Interviewer: The target is the Pseudomonas chemotaxis protein CheW: MQILVFQLAEAAAALPTTAIRQVLPLLRLTRFPAAPAGVAGLMNLHGAAIPVVDVTAMSGGPAARARQDTRILLVDFTLPEGDSRPLGLVVEGVAGVRRVTAR

The starting nanobody, numbered sequentially along its chain, is: QVQLQESGGGLVQAGGSLRLSCAVSGSTSGISSLDWYRQAPGKQRELVASLVLGFLTFYADSVKGRFTITRDNAKNTVYLQMNSLKPEDTAVYYCHAVVLESIETEEFVEYWGQGTQVTVSS

Modelled complex:
């Protein structure tokens, strides 16, 4: 299987490429006052407002920095009631796609 | 090293429910994702549900709204709750993990359970 590797605070983390619809550059986000912790804002993707969360902040780390290798991963997130919505994930240190080693 | 052991498979009538369990043991600190795959006779193995980084959930379109992946960290167990089962859900279900095995080399390794059979009768 293939994974996308990125940095989560001080360790590498991975997400299967089949969960990712698109890898986007760090777009400008619209923040709103009193946004919950971990919410980075909204992005405009082809006229649709898509929520964006900061994966490092959601995991208890500091907010992601705008670096050359910071990206937004567009995924389908499944809500508790079973509906899927597009969601952006800000991740740092995107290193690219790898194949996992089979054990 | 990570070991995965599935349980909870069986025979169920269409429209019924089952809960699969996957006991996770060994060196679990590097787990990046815990997943359920399935393989029906004559078909390729397909992803059913994924729990990434402990909070991000993903589902195959064919199971959205019917299946739910959850984790009990105290028991080191991941579950697949399967509701409104259909004959098309008949398959061997596999627990799967992606693990960061070495921080220094950033080596990711996948592990598979042995599988548990789910059979949905019409």
């Amino acid at each position: 299987m293939q994974i996308l590797v990125f940095q989560l605070a001080e360790a590498a983390a991975a997400l299967p490429t089949t969960a990712i619809r698109q890898v986007l550059p760090l777009l400008r986000l619209t923040r709103f006052p009193a946004a919950p912790a971990g919410v980075a804002g909204l992005m405009n993707l082809h006229g649709a407002a898509i929520p964006v969360v900061d994966v490092t902040a959601m995991s208890g780390g500091p907010a992601a920095r705008a670096r050359q290798d910071t990206r937004i991963l567009l995924v389908d997130f499944t809500l508790p009631e079973g509906d899927s919505r597009p969601l952006g994930l800000v991740v740092e240190g995107v290193a690219g796609v790898r194949r996992v080693t089979a054990r | 090293q990570v070991q995965l052991q599935e349980s909870g498979g069986g025979l169920v009538q269409a429209g019924g429910s089952l809960r699969l369990s996957c006991a996770v043991s060994g060196s679990t600190s590097g787990i990046s994702s815990l997943d359920w795959y399935r393989q029906a006779p004559g078909k390729q193995r397909e992803l059913v549900a994924s729990l990434v980084l402990g909070f991000l959930t993903f589902y195959a379109d064919s199971v959205k709204g019917r299946f739910t992946i959850t984790r009990d960290n105290a028991k080191n167990t991941v579950y697949l709750q399967m509701n409104s089962l259909k004959p098309e859900d008949t398959a061997v279900y596999y627990c799967h993990a992606v693990v960061l095995e070495s921080i220094e080399t950033e080596e990711f390794v996948e592990y598979w359970g042995q599988g548990t059979q789910v059979t949905v009768s019409s």

Designer: Every structure here, and every gain or loss in binding, is a computational estimate rather than a measurement.

Interviewer: Would one expect L56->V, F58->H and Y59->F, together in the binder's CDR2 loop, to weaken binding?

Designer: No, better binding is predicted, and this becomes the baseline. Position 56 trades target L89 for L15 and V75. H58 keeps target A19, loses V75 and D76, and hydrogen-bonds to the T18 backbone, while F59 only grazes target T78. No single substitution can take the credit.

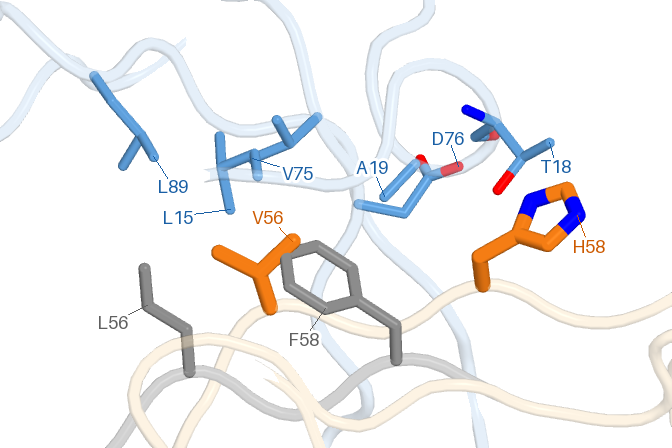
F58->H and L56->V near target L15, T18, A19 and V75, with old side chains gray, new ones orange and target residues blue. The close-ups each come from a single predicted structure, whose polar contacts are dashed; only those that persist from model to model count as bonds in the text.

Interviewer: Does binding survive S32->V in CDR1, H58->F in CDR2 and E106->G in CDR3?

Designer: No, predicted binding weakens sharply, and no reliable complex emerges. The old side chains hydrogen-bond to the target's A14 backbone, T18 backbone and Q7, respectively. None of the new ones can, which may explain the loss.

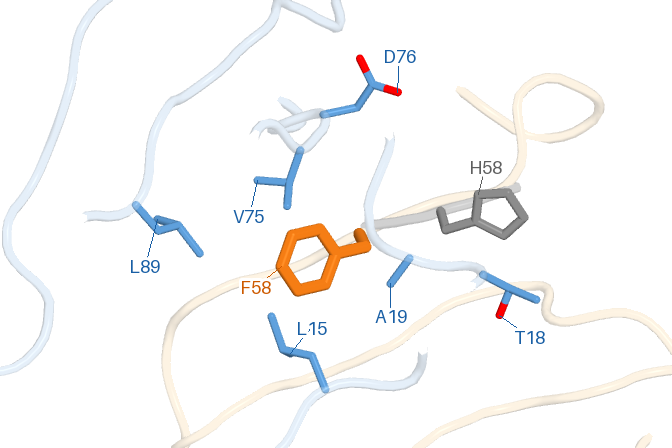
H58->F near target T18, A19, V75 and D76.

Interviewer: Does a candidate with only S32->V and H58->F outperform the baseline?

Designer: No, it is predicted to fall far short, again without a dependable binding mode. Keeping binder E106 is no rescue, so the trouble seems to lie with one or both of these substitutions.

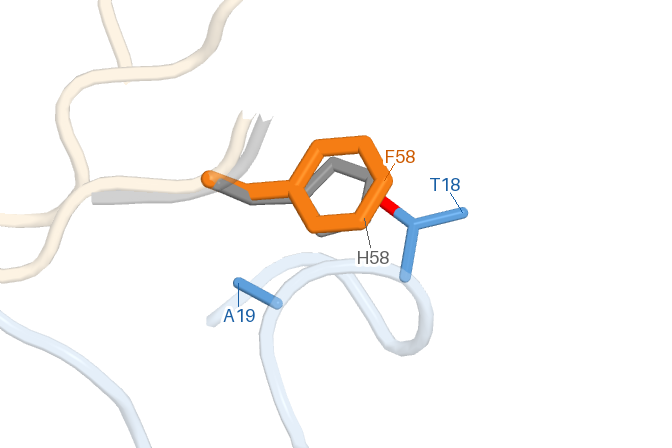
H58->F beside target T18 and A19, overlaid on the earlier design's pose.

Interviewer: I'm worried F55->Y and F108->K might wreck binding. Should I be?

Designer: Yes, binding is predicted to worsen greatly, and the binder's placement becomes uncertain. In the baseline, F55 of CDR2 lies against target L87 and L89, while F108 of CDR3 nestles among target I3, V5 and A12 through A14. Putting a charge in that nonpolar patch is a plausible cause, though the tyrosine may contribute.

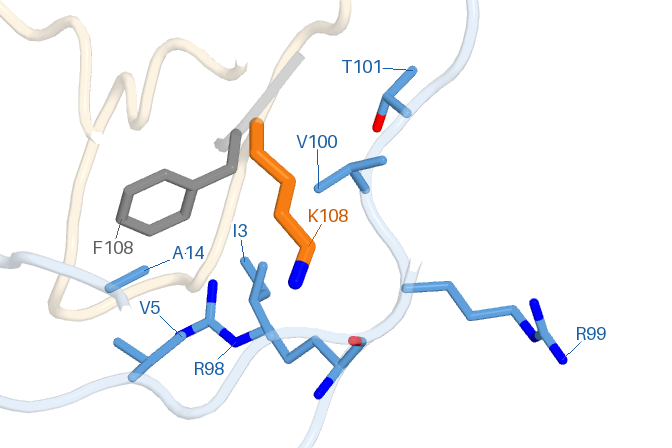
F108->K near target I3, V5, A14 and T101, overlaid on the earlier design's pose.

Interviewer: Do D35->W in CDR1, with H96->W and E106->W in CDR3, improve or spoil binding?

Designer: They spoil predicted binding badly. W35 reaches target L15 and P16, and W96 adds target P16 to its M1 contact. W106 gains target V5 but loses the hydrogen bond to Q7. Binder S33 and V52 both lose target P16, so the bulky rings may displace useful packing.

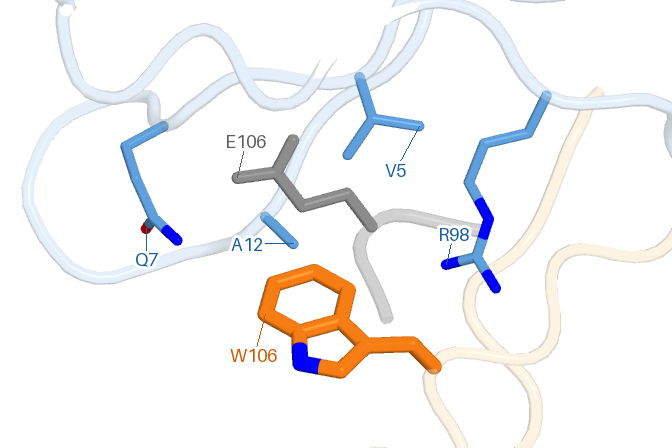
E106->W among target V5, Q7, A12 and R98, with the old binder overlaid on the new pose.

Interviewer: Is weaker binding expected from V56->L, restoring the original leucine?

Designer: Yes, much weaker binding is predicted. Leucine keeps target V75 but exchanges L15 for F77. Despite gains elsewhere, binder S33, L47 and L53 lose target P16, T18 and L15, respectively. The longer side chain may shift the binder off that stretch.

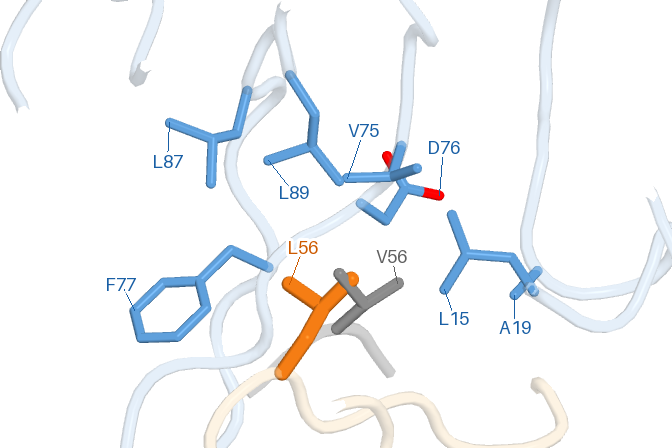
V56->L near target L15, V75 and F77.

Interviewer: Does binding come through S29->D and H58->F intact?

Designer: Yes, it is predicted to improve, and both join the baseline. F58 still rests against target T18 and A19, without histidine's hydrogen bond. Position 29, in CDR1, has no persistent target contact before or after, so the contacts don't explain the gain. It does cast suspicion on S32->V in the earlier pairing.

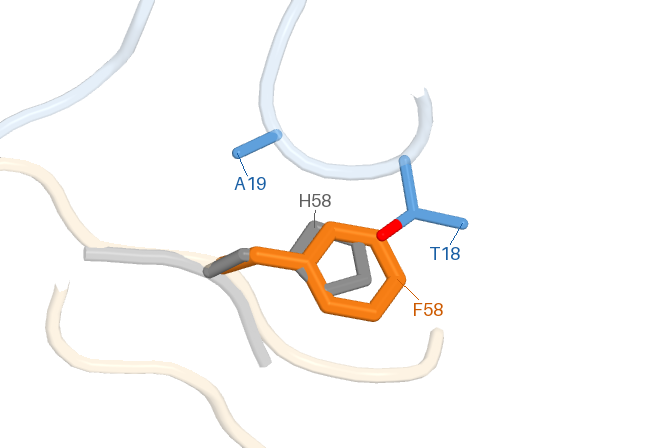
H58->F beside target T18 and A19.

Interviewer: Does a candidate with V98->T, L100->D and Y111->P, all in CDR3, beat that baseline?

Designer: No, its computed binding is far poorer, with no trustworthy placement. In the baseline, V98 touches target V100, L100 skims target A12, and Y111 leans on target R103. Added polarity could disfavor packing, and proline could distort the backbone, but these effects can't be separated.

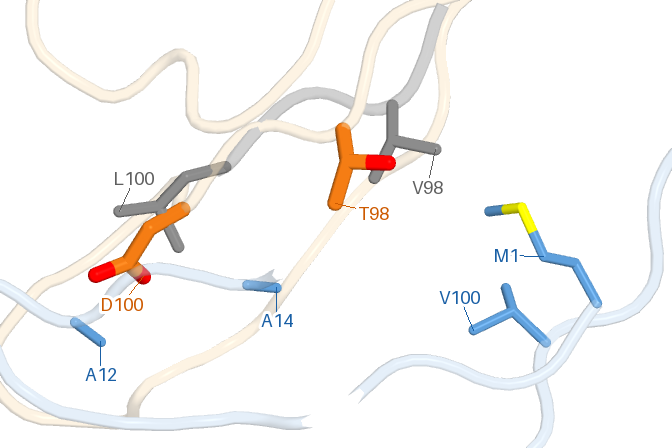
V98->T and L100->D near target M1, A12, A14 and V100.

Interviewer: Should I worry about V98->L by itself?

Designer: Yes, predicted binding drops steeply. Leucine contacts target I3 and A14 instead of V100. Binder E101 gains a salt bridge to target R103, but binder S33, Y37 and L53 lose target P16, M1 and L15. The extra bulk seems to rearrange the interface at a net cost.

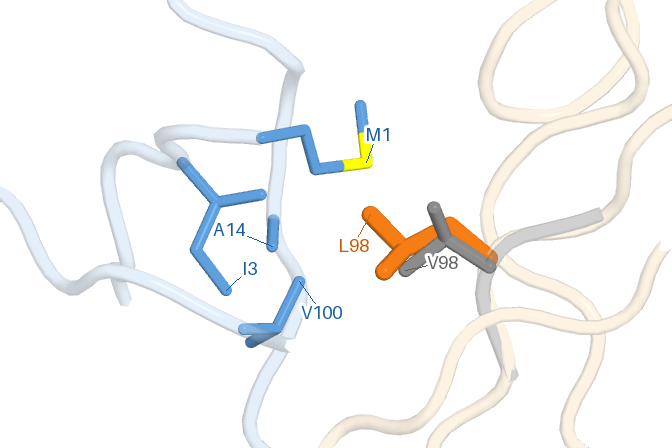
V98->L among target M1, I3, A14 and V100.

Interviewer: Does V109->T in CDR3 tend to help or harm binding?

Designer: It harms modelled binding severely, leaving no convincing complex. V109 lies against target T101 and R103, between two binder residues whose backbones hydrogen-bond to T101. Threonine has a similar shape but swaps a methyl for a hydroxyl, suggesting that nonpolar character matters here.

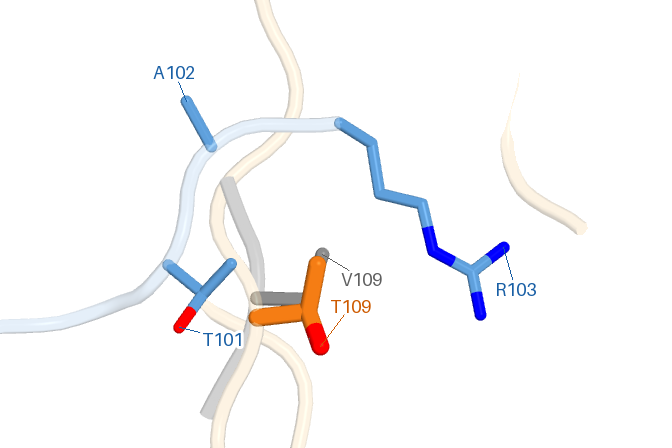
V109->T beside target T101, A102 and R103.

Interviewer: Would you expect the S32->N candidate to bind less well than the baseline?

Designer: No, it is expected to bind better, and N32 is carried forward. Asparagine preserves the hydrogen bond to the target's A14 backbone and also packs against that residue. The closer fit may outweigh what binder S33 and L53 lose at target P16 and L15.

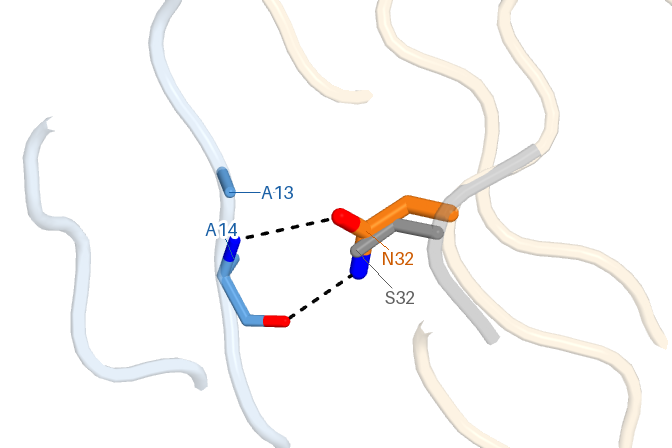
S32->N beside target A13 and A14.

Interviewer: Does binding survive F58->L intact?

Designer: No, it weakens greatly in the prediction. Leucine retains target A19 but loses T18, as does binder L47, and other contacts shift. Being hydrophobic apparently isn't enough, and a flat ring may span these two helical residues better.

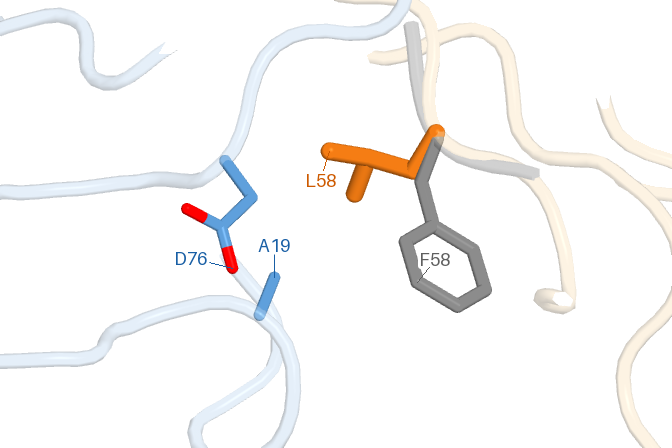
F58->L near target A19 and D76, with the old binder overlaid on the new pose.

Interviewer: Does N32->G with F58->Y outperform the baseline?

Designer: No, it is predicted to underperform by a wide margin. Y58 still covers target T18 and A19, whereas G32 gives up both the hydrogen bond and the packing at target A14. That points toward glycine, although a cost from tyrosine's hydroxyl can't be excluded.

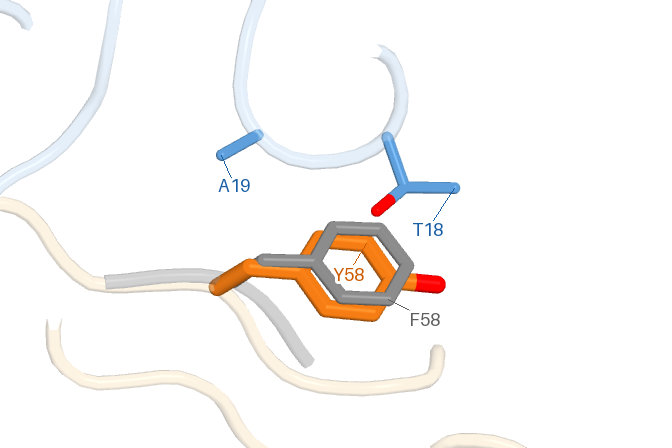
F58->Y beside target T18 and A19.

Interviewer: I'm concerned V56->A might damage binding. Should I be?

Designer: Yes, a large loss is predicted. Alanine loses target L15 and V75 and only brushes F77. With leucine also faring poorly, valine's intermediate size seems to suit this hydrophobic spot.

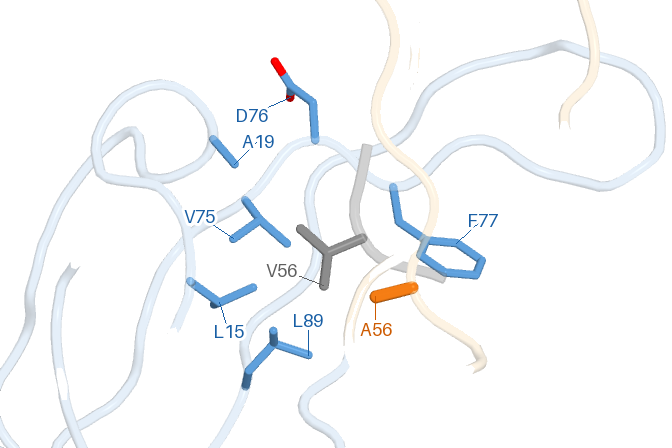
V56->A near target L15, V75 and F77.

Interviewer: Does N32->V improve binding or spoil it?

Designer: It spoils computed binding badly, and the binder has no reliable placement. Valine's side chain cannot replace asparagine's hydrogen bond to the target's A14 backbone. Here it is the only substitution, which supports the suspicion about the earlier V32 candidates.

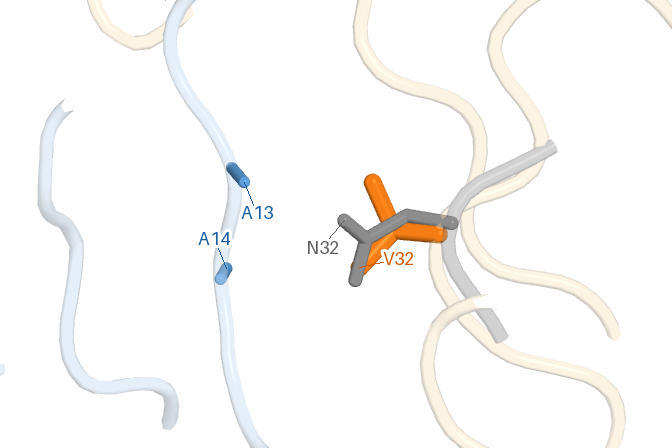
N32->V beside target A13 and A14, overlaid on the earlier design's pose.

Interviewer: Is weaker binding predicted with L53->Y in CDR2, plus V98->F and E110->V in CDR3?

Designer: Yes, far weaker binding is expected. Y53 reaches target L8 and hydrogen-bonds to the A14 backbone, and F98 adds target M1, I3 and A14. But position 110 loses target V100 and its backbone bond to T101, while binder N32 stops packing against target A14. The larger rings may crowd their neighbors, though no one substitution can be blamed.

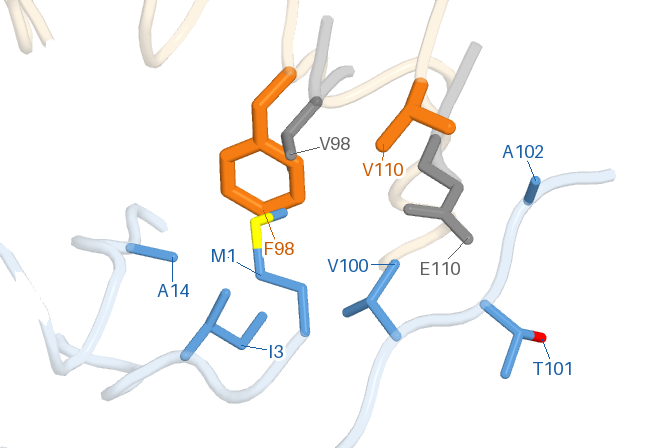
E110->V and V98->F near target M1, I3, A14, V100, T101 and A102.

Interviewer: Does binding withstand N32->F, V52->I and F58->S?

Designer: No, it is predicted to deteriorate sharply, with no credible complex. F32 lacks a side-chain donor for target A14, and S58 lacks the ring that covers target T18 and A19. I52 adds bulk in CDR2, where valine meets target L15 and P16. Any of these could contribute.

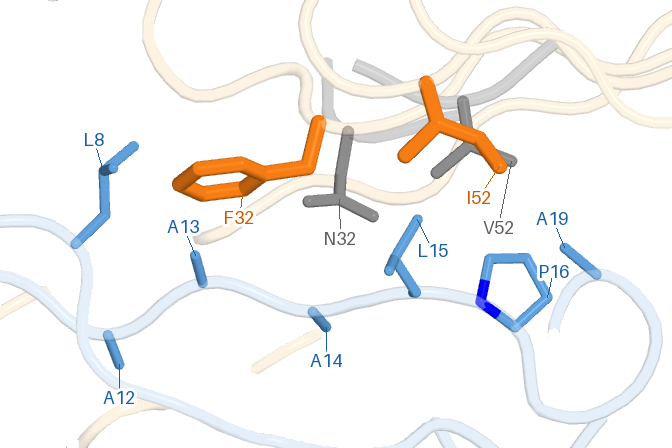
V52->I and N32->F near target A13, A14, L15 and P16.

Interviewer: Does the F108->Y candidate outperform the baseline?

Designer: No, predicted binding is worse, though the drop is smaller than the other losses. Tyrosine keeps target I3, V5, A14 and the backbone bond to T101. It hydrogen-bonds to the target's A13 backbone but loses packing on A12 and A13, and binder V109 loses target T101. The new bond may not repay the cost of burying a hydroxyl.

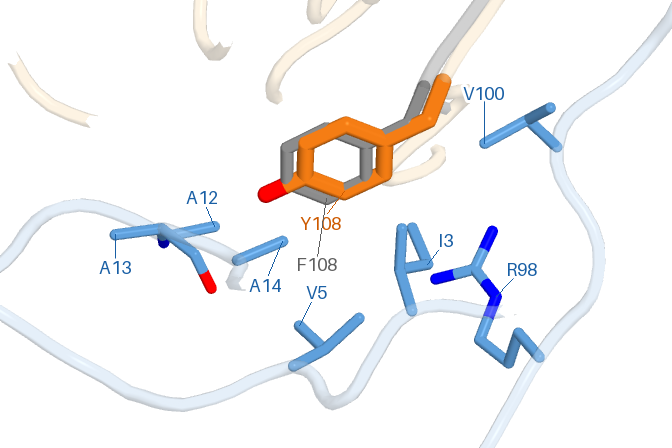
F108->Y among target I3, V5, A12, A13 and A14.

Interviewer: Which design comes out best overall?

Designer: The one carrying S29->D, S32->N, L56->V and Y59->F, with position 58 back at phenylalanine. Its interface is confidently modelled, and its predicted binding is far better than the starting nanobody's.

Its sequence is: QVQLQESGGGLVQAGGSLRLSCAVSGSTDGINSLDWYRQAPGKQRELVASLVLGFVTFFADSVKGRFTITRDNAKNTVYLQMNSLKPEDTAVYYCHAVVLESIETEEFVEYWGQGTQVTVSS

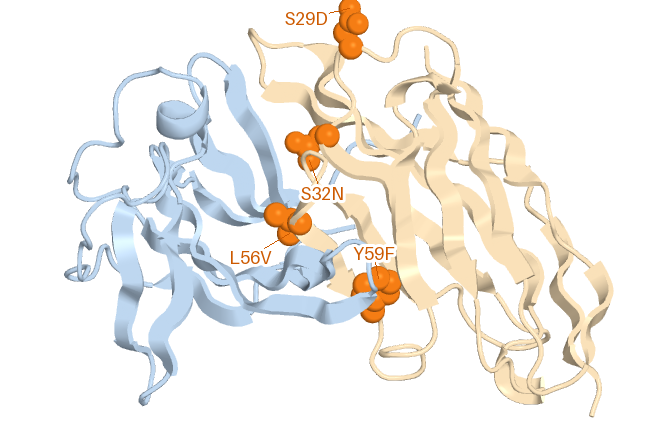
The final complex, with the target pale blue, the binder pale orange and side chains that differ from the start as orange spheres.

Interviewer: What does this target want from a binder?

Designer: The predictions favor closely fitted nonpolar side chains, supported by hydrogen bonds to the target's backbone. In CDR3, that means phenylalanine at 108 against target I3, V5 and A12 through A14, with valines at 98 and 109. The backbones of binder F108 and E110 pair with target T101, and binder E106 bonds to target Q7, though neither glutamate is varied alone.

In CDR1, they favor a small hydrogen-bonding side chain at 32 for target A14, with asparagine ahead of serine. In CDR2, they favor valine at 56 against target L15 and V75, and a ring at 58 over target T18 and A19. Between these, binder T57 hydrogen-bonds to target D76 and T78. The separate contributions of binder D29 and F59 remain unknown.

The predictions argue against valine at 32, alanine or leucine at 56, leucine at 58, extra bulk at 98, and added polarity at 108 or 109. Larger side chains often gain contacts here while costing others, so each is best judged by what happens across the whole interface.